Our target was the archaeal large ribosomal subunit protein uL23: MKNYDVLINPLTTEKSVRLMETENKLTFIVAKNASKKMIKDAAETLFSLKVKKVNTHNNLGKKIAVVTLHPDFNAMDVATKLGII

We started from this antibody Fv, with VH and VL each numbered sequentially: VH: EVQLVQSGAEVKKPGESLKISCKGSGYDFYADSISWVRQMPGKGLEWMGFIIPLFGMTNYAPSFQGQVTISADKSISTAYLQWSSLKASDTAMYYCARRDLKIFKEYSFSWGQGTLVTVSS VL: DIQMTQSPSSLSASVGDRVTITCRASQSVSKYTAWYQQKPGKAPKLLIYAITQLQSGVPSRFSGSGSGTDFTLTISSLQPEDFATYYCQQEFARPRTFGQGTKVEIK

The two are predicted to dock like this:
């Protein structure tokens, strides 16, 4: 699975934005068969950032990844640069 | 290195449709955002909107929302700007501009050469 | 929308002069700004990003400064090839917006 097949969509719900602001986290819909390592590697490679950890859960048949950034990176800054907010 | 090559100049009549293209050279097209910028004759630069091909996400400036369609074909590294019904006021130079999504790398930033669109009766 | 207001709209200067162009954002844009140079019949060229960062291949006579809402492009010693129109841009908020431009003419 290629890195750009792992991350499907960023989420910009009110909760996801709050996580960016308060917990330094980005939220993505990811491929159902993507492991936490694959998600970490994809985010780090595609965006040149460092990931502290990845948590995943299923919601309404979609796999959701909550990606905690290394403290050297600011999630709001990353989201602004990506144009997702 | 990404280079952006735009389709050639267009001469059209009001009411006609048009789709102009912006082809990126290089294989990391997914790691880019592509913006479209209008420059009316003798005027400044206007940001129209952008697409992130990785996600298929588009965003439009309010004055262009519903007026144009931005799209991309990732398989051929090409972004498009499209009108369903041209107006004389659409006469302008149209640029595409590319920015690397990598967060803290030096900006990889480039502009296409422009596509002149002339709409006249 | 965040408005970007450039000053002056045009200026005339001699080769060797120090030229300063200012840009004011209607609200804070943090560090997400850029400066472009455009010559007649050409696509814009990025000069400065993130307030102060010089794009690769841009001469060191160009510099950027400022913070928050007020940004400045400086050309320390104007050269004949620097006559052009200069634009600031914010990339902080959607929609991205440009200043109206500053035309620099050589006396």
């Amino acid at each position: 699975m290629k890195n750009y097949d792992v991350l499907i969509n960023p989420l910009t719900t009110e909760k996801s934005v709050r996580l960016m602001e308060t917990e330094n986290k980005l939220t993505f819909i990811v491929a159902k068969n993507a492991s936490k390592k694959m998600i970490k590697d994809a985010a780090e490679t595609l965006f040149s950032l460092k990931v502290k950890k990845v948590n995943t859960h299923n919601n309404l048949g979609k796999k959701i990844a909550v990606v905690t950034l290394h403290p050297d990176f600011n999630a709001m800054d990353v989201a602004t640069k990506l144009g997702i907010i | 290195e990404v280079q952006l090559v735009q389709s050639g100049a267009e001469v059209k009549k009001p009411g006609e449709s048009l789709k102009i293209s912006c082809k990126g050279s290089g294989y990391d097209f997914y790691a880019d955002s592509i913006s479209w910028v209008r420059q009316m004759p003798g005027k400044g630069l206007e940001w129209m909107g952008f697409i992130i091909p990785l996600f298929g996400m588009t965003n439009y400036a309010p004055s262009f929302q519903g007026q144009v369609t931005i799209s991309a074909d990732k398989s051929i590294s090409t972004a498009y700007l499209q009108w369903s019904s041209l107006k004389a006021s659409d006469t302008a130079m149209y640029y595409c501009a590319r920015r690397d999504l990598k967060i803290f790398k030096e900006y990889s930033f480039s502009w296409g050469q422009g596509t002149l669109v002339t709409v006249s009766s | 929308d965040i408005q970007m207001t450039q000053s002056p709209s045009s200026l005339s200067a001699s080769v060797g002069d120090r030229v300063t162009i200012t840009c004011r954002a209607s609200q804070s844009v943090s560090k997400y700004t850029a400066w472009y140079q455009q010559k007649p019949g050409k696509a814009p060229k990025l000069l400065i990003y993130a307030i102060t960062q010089l794009q690769s291949g841009v001469p060191s006579r160009f510099s950027g400064s400022g913070s928050g809402t007020d940004f400045t492009l400086t050309i320390s010693s104007l050269q004949p090839e620097d006559f052009a129109t200069y634009y600031c841009q914010q990339e902080f908020a959607r929609p991205r917006t440009f200043g109206q431009g500053t035309k620099v003419e050589i006396k």

Every structure and every effect on binding here was predicted from computer models, not measured.

The first candidate carried VH K102A, at a CDR-H3 lysine that rested against target S48. Predicted binding after this replacement remained comparable, so the starting design stayed as the parent, our best design so far. The alanine made no steady contact, while elsewhere one hydrogen bond appeared and some packing was lost. In this setting, the lysine seemed to contribute little.

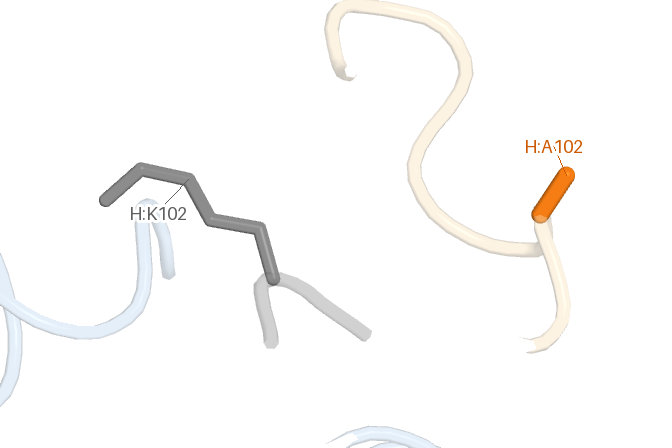
VH K102A, with the old binder laid onto the new pose, the old side chain gray and the new one orange; target residues, blue in close-ups, were too distant to draw. These views use one predicted model apiece and draw its polar contacts as dashes; the text follows the consensus of the predictions, so the two can differ.

Next door, VH I103L replaced an isoleucine that touched target V78, K81 and L82 and shared a backbone hydrogen bond with target F47. This candidate was predicted to roughly match the parent and was not kept. Leucine reached target F73, V78 and K81 but gave up L82 and the hydrogen bond, so the gain and losses may have cancelled.

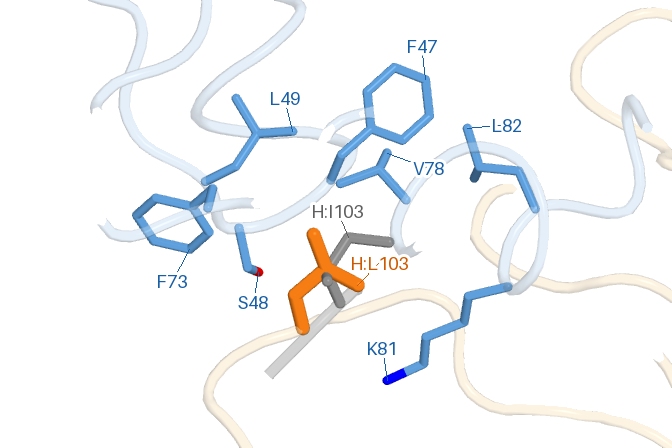
VH I103L among target F47, F73, V78, K81 and L82.

In CDR-H2, VH F55L changed a phenylalanine that lay against target L7, I8, N9, P10 and F28. For predicted binding, the replacement was very harmful. No reliable pose emerged, so we could not read new contacts, but leucine may have been too small to cover what the ring had covered.

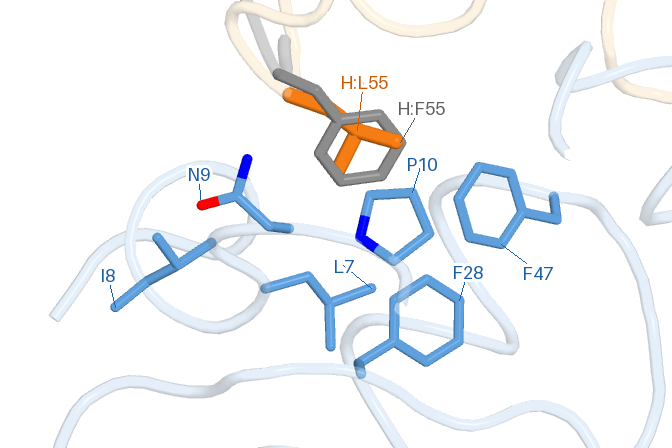
VH F55L beside target L7 to P10, F28 and F47.

VH A31V enlarged a CDR-H1 alanine that had no steady contact with the target. Modelled binding improved, and this candidate became the parent. Valine reached target L46, and VH D28 gained a hydrogen bond to target Y4, although VH I103 lost its backbone bond to target F47. The added methyl groups probably filled a gap beside a hydrophobic part of the target helix.

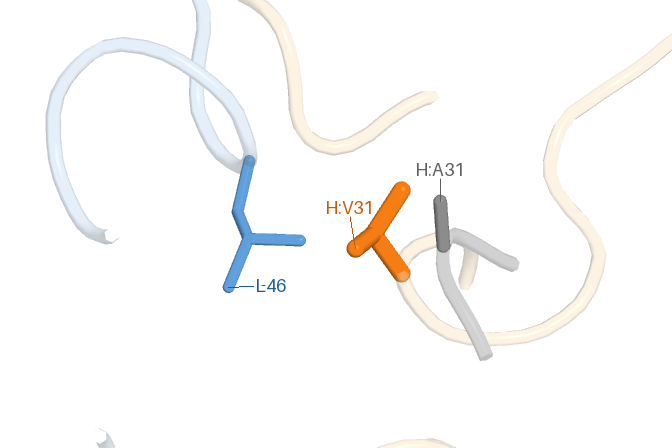
VH A31V beside target L46.

On that new parent, VH L54F altered a CDR-H2 leucine that touched target Y4 and F47. The candidate was predicted to underperform the parent. The ring met target Y4, L7 and L46 but not F47, and VH K102 lost touch with target S48. The extra bulk may have shifted how the loops sat.

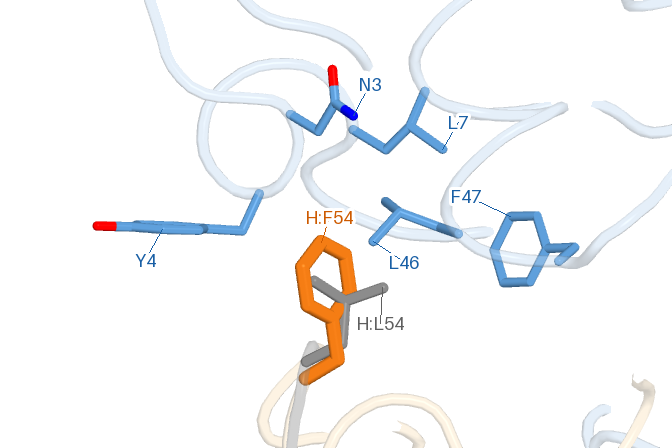
VH L54F with target N3, Y4, L7, L46 and F47.

VH F55I returned to the phenylalanine lying across target L7 to P10 and F28. This replacement was strongly detrimental to computed binding, and the complex could not be placed with confidence. Isoleucine kept the position hydrophobic, which suggested that hydrophobicity without the broad, flat ring was not enough.

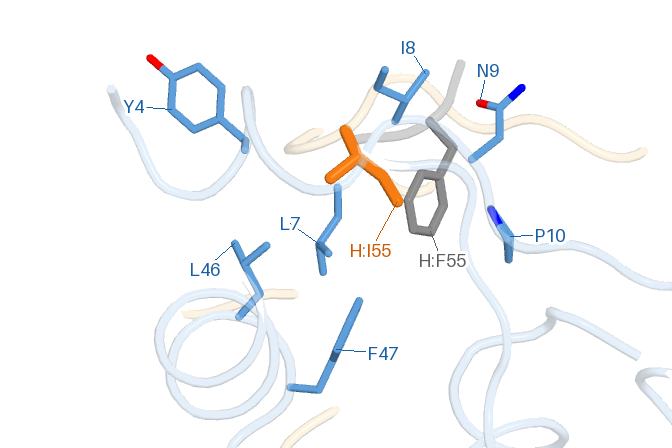
VH F55I near target Y4, L7 to P10, L46 and F47.

VH F55Y added a hydroxyl to that same ring, against the same target patch. Predicted binding deteriorated sharply, again without a dependable pose. So an aromatic ring alone did not suffice either; perhaps the hydroxyl found no room, or was buried without a hydrogen-bond partner.

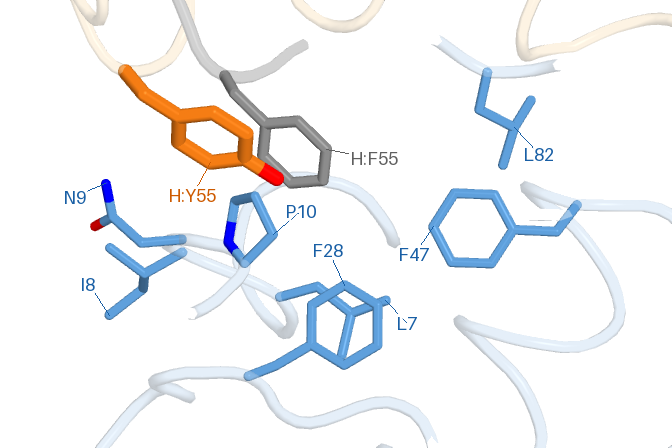
VH F55Y with target L7 to P10, F28, F47 and L82.

Then VH F55L came up again, now taking the ring away from target L7 to P10 and F28 in a parent carrying VH V31. The candidate fell far below that parent in predicted binding, and its pose was uncertain. The gain in CDR-H1 apparently could not make up for the missing phenylalanine.

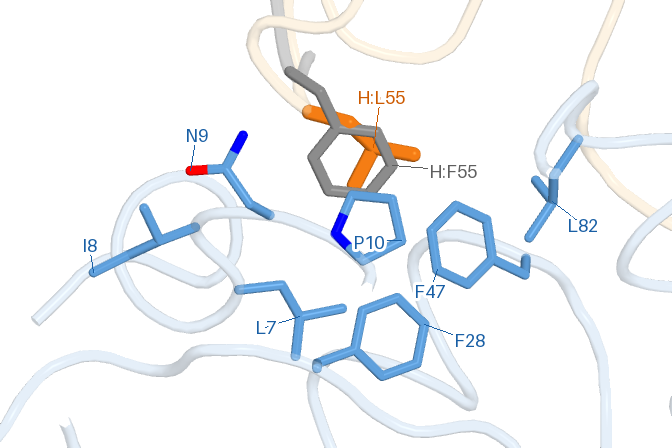
VH F55L among target L7 to P10, F28, F47 and L82.

VH F55Q offered the same target residues a flexible amide in place of the ring. For modelled binding, this was very damaging. We had no trustworthy pose to inspect, but a polar side chain would plausibly pay to shed its water while covering this largely nonpolar patch poorly.

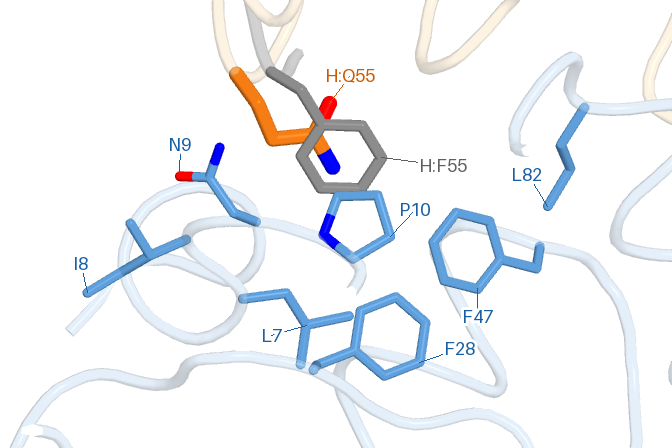
VH F55Q beside target L7 to P10, F28, F47 and L82.

VH L54V shortened the leucine that touched target Y4 and F47. Computed binding weakened. Valine reached only target Y4, and both the VH D28 hydrogen bond to that tyrosine and the VH K102 contact with target S48 disappeared. With a larger and a smaller residue both faring worse, this site seemed to need a particular fit.

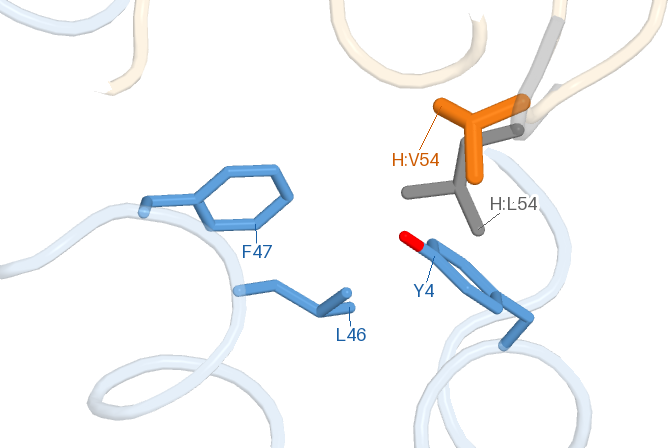
VH L54V with target Y4, L46 and F47.

VH F50E put an acid where a CDR-H2 phenylalanine lay on target G83. This candidate was expected to bind less well than the parent. Glutamate made no steady contact. VH L54 picked up target L46, but VH D28 lost its bond to target Y4, and VL Y32 its packing against target D77. A ring probably suited the exposed glycine backbone better than a charge did.

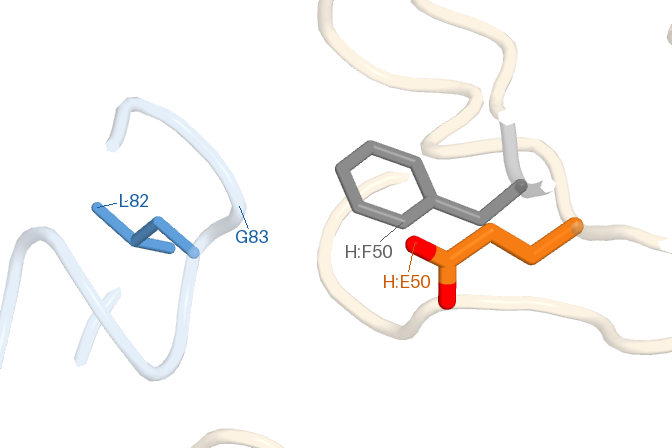
VH F50E beside target L82 and G83.

Back in CDR-H3, VH F104G removed a side chain that by then touched target S48 and F73. For predicted binding, the replacement was beneficial, and it was carried forward. Glycine itself had no steady contact, but VH I103 regained its backbone hydrogen bond with target F47, and VH L54 reached target L46. Less bulk or more backbone freedom may have let the loop settle against the target.

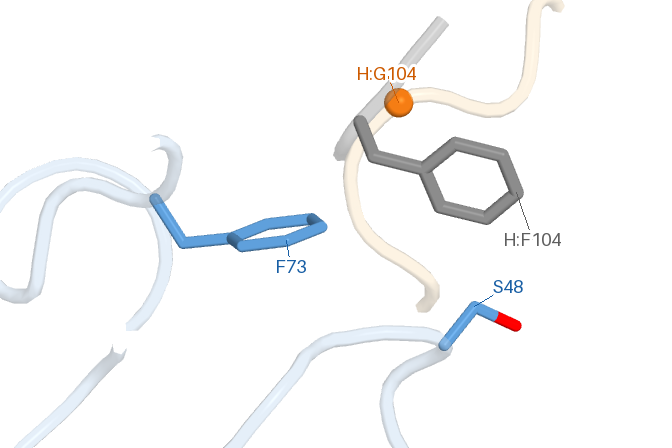
VH F104G with target S48 and F73.

In CDR-L3, VL F92Y added a hydroxyl to a phenylalanine that leaned on target I85. Modelled binding improved, making this candidate the parent. The tyrosine only grazed target T80 and I85, so its contacts did not explain the gain. A more polar ring might simply have suited the edge of the interface.

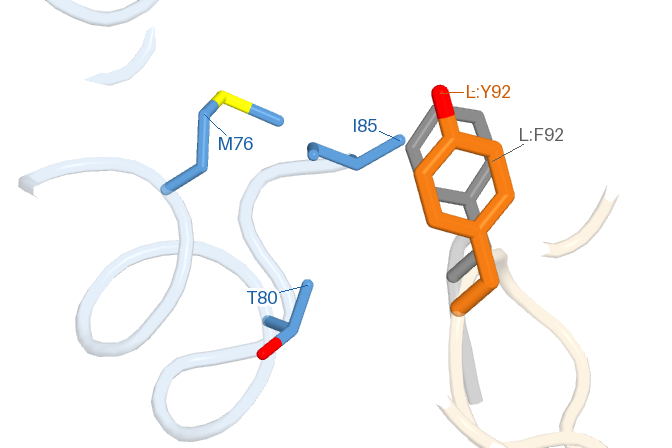
VL F92Y near target M76, T80 and I85.

VH Y30W enlarged a CDR-H1 tyrosine that sat against target Y4. The candidate trailed the parent in predicted binding. Tryptophan still touched target Y4, but VH F50 and F55 both lost target L82, and VH L101 lost target F47. Accommodating the larger ring may have loosened the hydrophobic packing elsewhere.

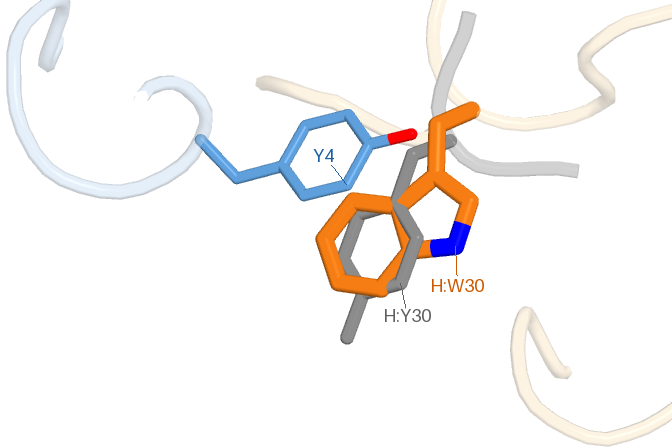
VH Y30W beside target Y4.

VH K102A then recurred, in a parent where the lysine hydrogen-bonded to the backbone of target T45, lay against target F47 and S48, and bonded through its own backbone to target K81. This time the replacement was very harmful to computed binding. Alanine merely brushed target S48 and K81. Despite some new contacts elsewhere, VH F50 and F55 lost target L82, and VH D100 lost its backbone bond to target K81. The lysine had apparently become an anchor as the design changed, so its earlier tolerance no longer applied.

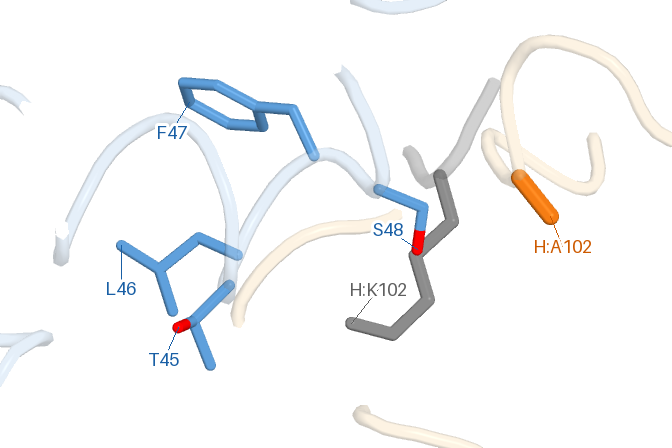
VH K102A with target T45, L46, F47 and S48.

VH M57D replaced a CDR-H2 methionine that rested on target P10. Predicted binding declined. Aspartate formed a hydrogen bond to target N9 but gave up the proline contact. That bond probably did not repay the lost nonpolar packing and the cost of partly burying a charge.

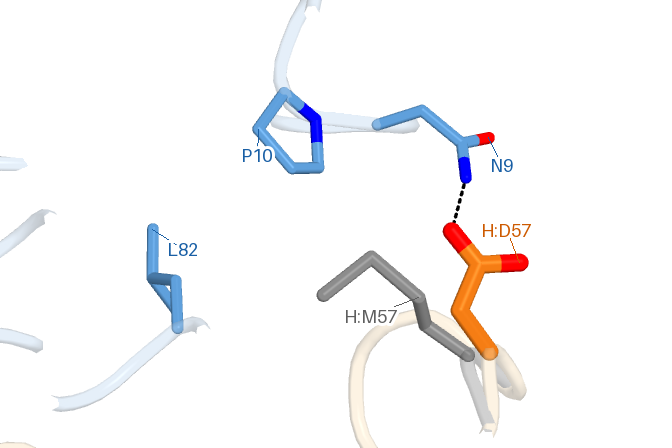
VH M57D near target N9, P10 and L82.

VH L101I moved the branch point of a CDR-H3 leucine that touched target F47. This candidate was modelled as a weaker binder than the parent. Isoleucine kept target F47 and added K81 and L82, yet the backbone bond from VH D100 to target K81 was lost. Branching close to the backbone may have disturbed the loop more than the added packing helped.

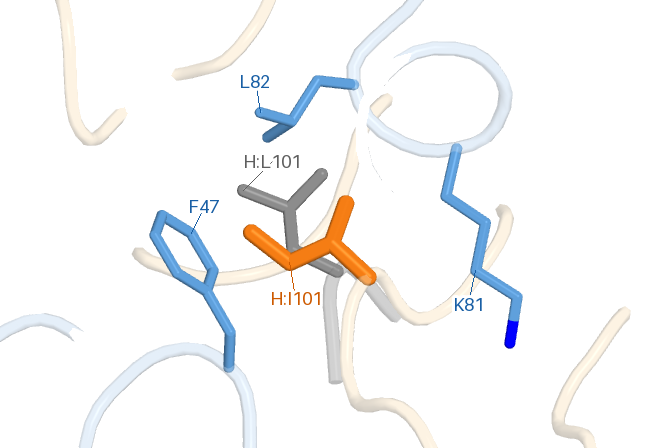
VH L101I with target F47, K81 and L82.

VH L54I made the same swap at the leucine now touching target Y4 and L46. For predicted binding, it was severely detrimental. Isoleucine touched the same residues, so its own contacts did not explain the drop. Nearby, however, VH F50, I52 and F55 all lost target L82, while VH F55 gained target F47. The altered branching may have displaced CDR-H2, consistent with leucine's shape mattering here.

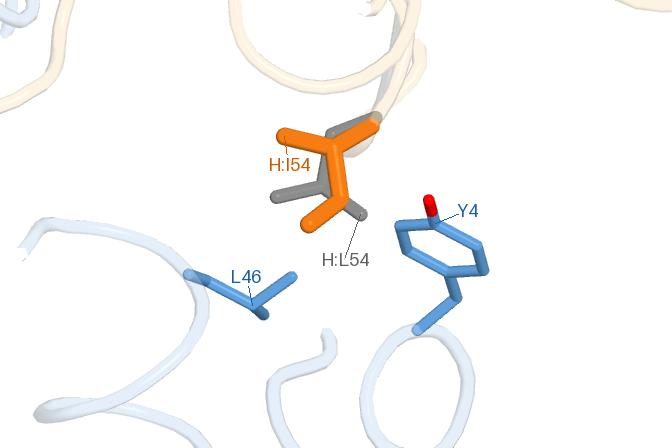
VH L54I beside target Y4 and L46.

The best design overall therefore carried VH A31V+F104G and VL F92Y. It was predicted to bind far better than the start, with moderate confidence in its modelled interface.

Its sequence was: VH: EVQLVQSGAEVKKPGESLKISCKGSGYDFYVDSISWVRQMPGKGLEWMGFIIPLFGMTNYAPSFQGQVTISADKSISTAYLQWSSLKASDTAMYYCARRDLKIGKEYSFSWGQGTLVTVSS VL: DIQMTQSPSSLSASVGDRVTITCRASQSVSKYTAWYQQKPGKAPKLLIYAITQLQSGVPSRFSGSGSGTDFTLTISSLQPEDFATYYCQQEYARPRTFGQGTKVEIK

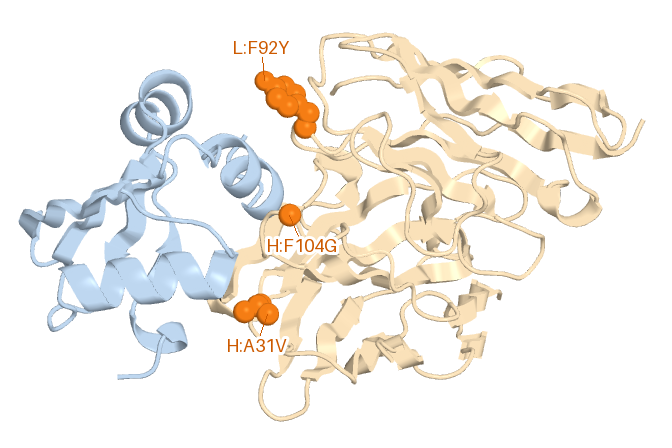
The whole final complex, with the target pale blue, the binder pale orange and the side chains changed from the start as orange spheres.

So what did this target want from a binder? The predictions favored a closely fitted hydrophobic CDR-H2: phenylalanine at VH 55 across target L7 to P10 and L82, leucine at VH 54 against target Y4 and L46, phenylalanine at VH 50 on target L82 and G83, and methionine at VH 57 on target P10. Beside these, they favored tyrosine at VH 30 and a small hydrophobic valine at VH 31, around target Y4 and L46.

In CDR-H3, they favored leucine at VH 101 on target F47, lysine at VH 102 reaching the backbone of target T45, and glycine at VH 104. VH I103 supplied packing and a backbone bond to target F47, though leucine had served about as well early on. They preferred tyrosine at VL 92, for unclear reasons. VL K31, Y32, R94 and R96 made polar contacts along target D77 to I85, but were never varied.

The predictions argued against replacing VH F55 or L54, even with close relatives, and against acids at VH 50 or 57, tryptophan at VH 30, isoleucine at VH 101, or trimming VH K102 once it was engaged. Overall, they favored side chains whose shape preserved the surrounding fit over those that merely touched more of the target.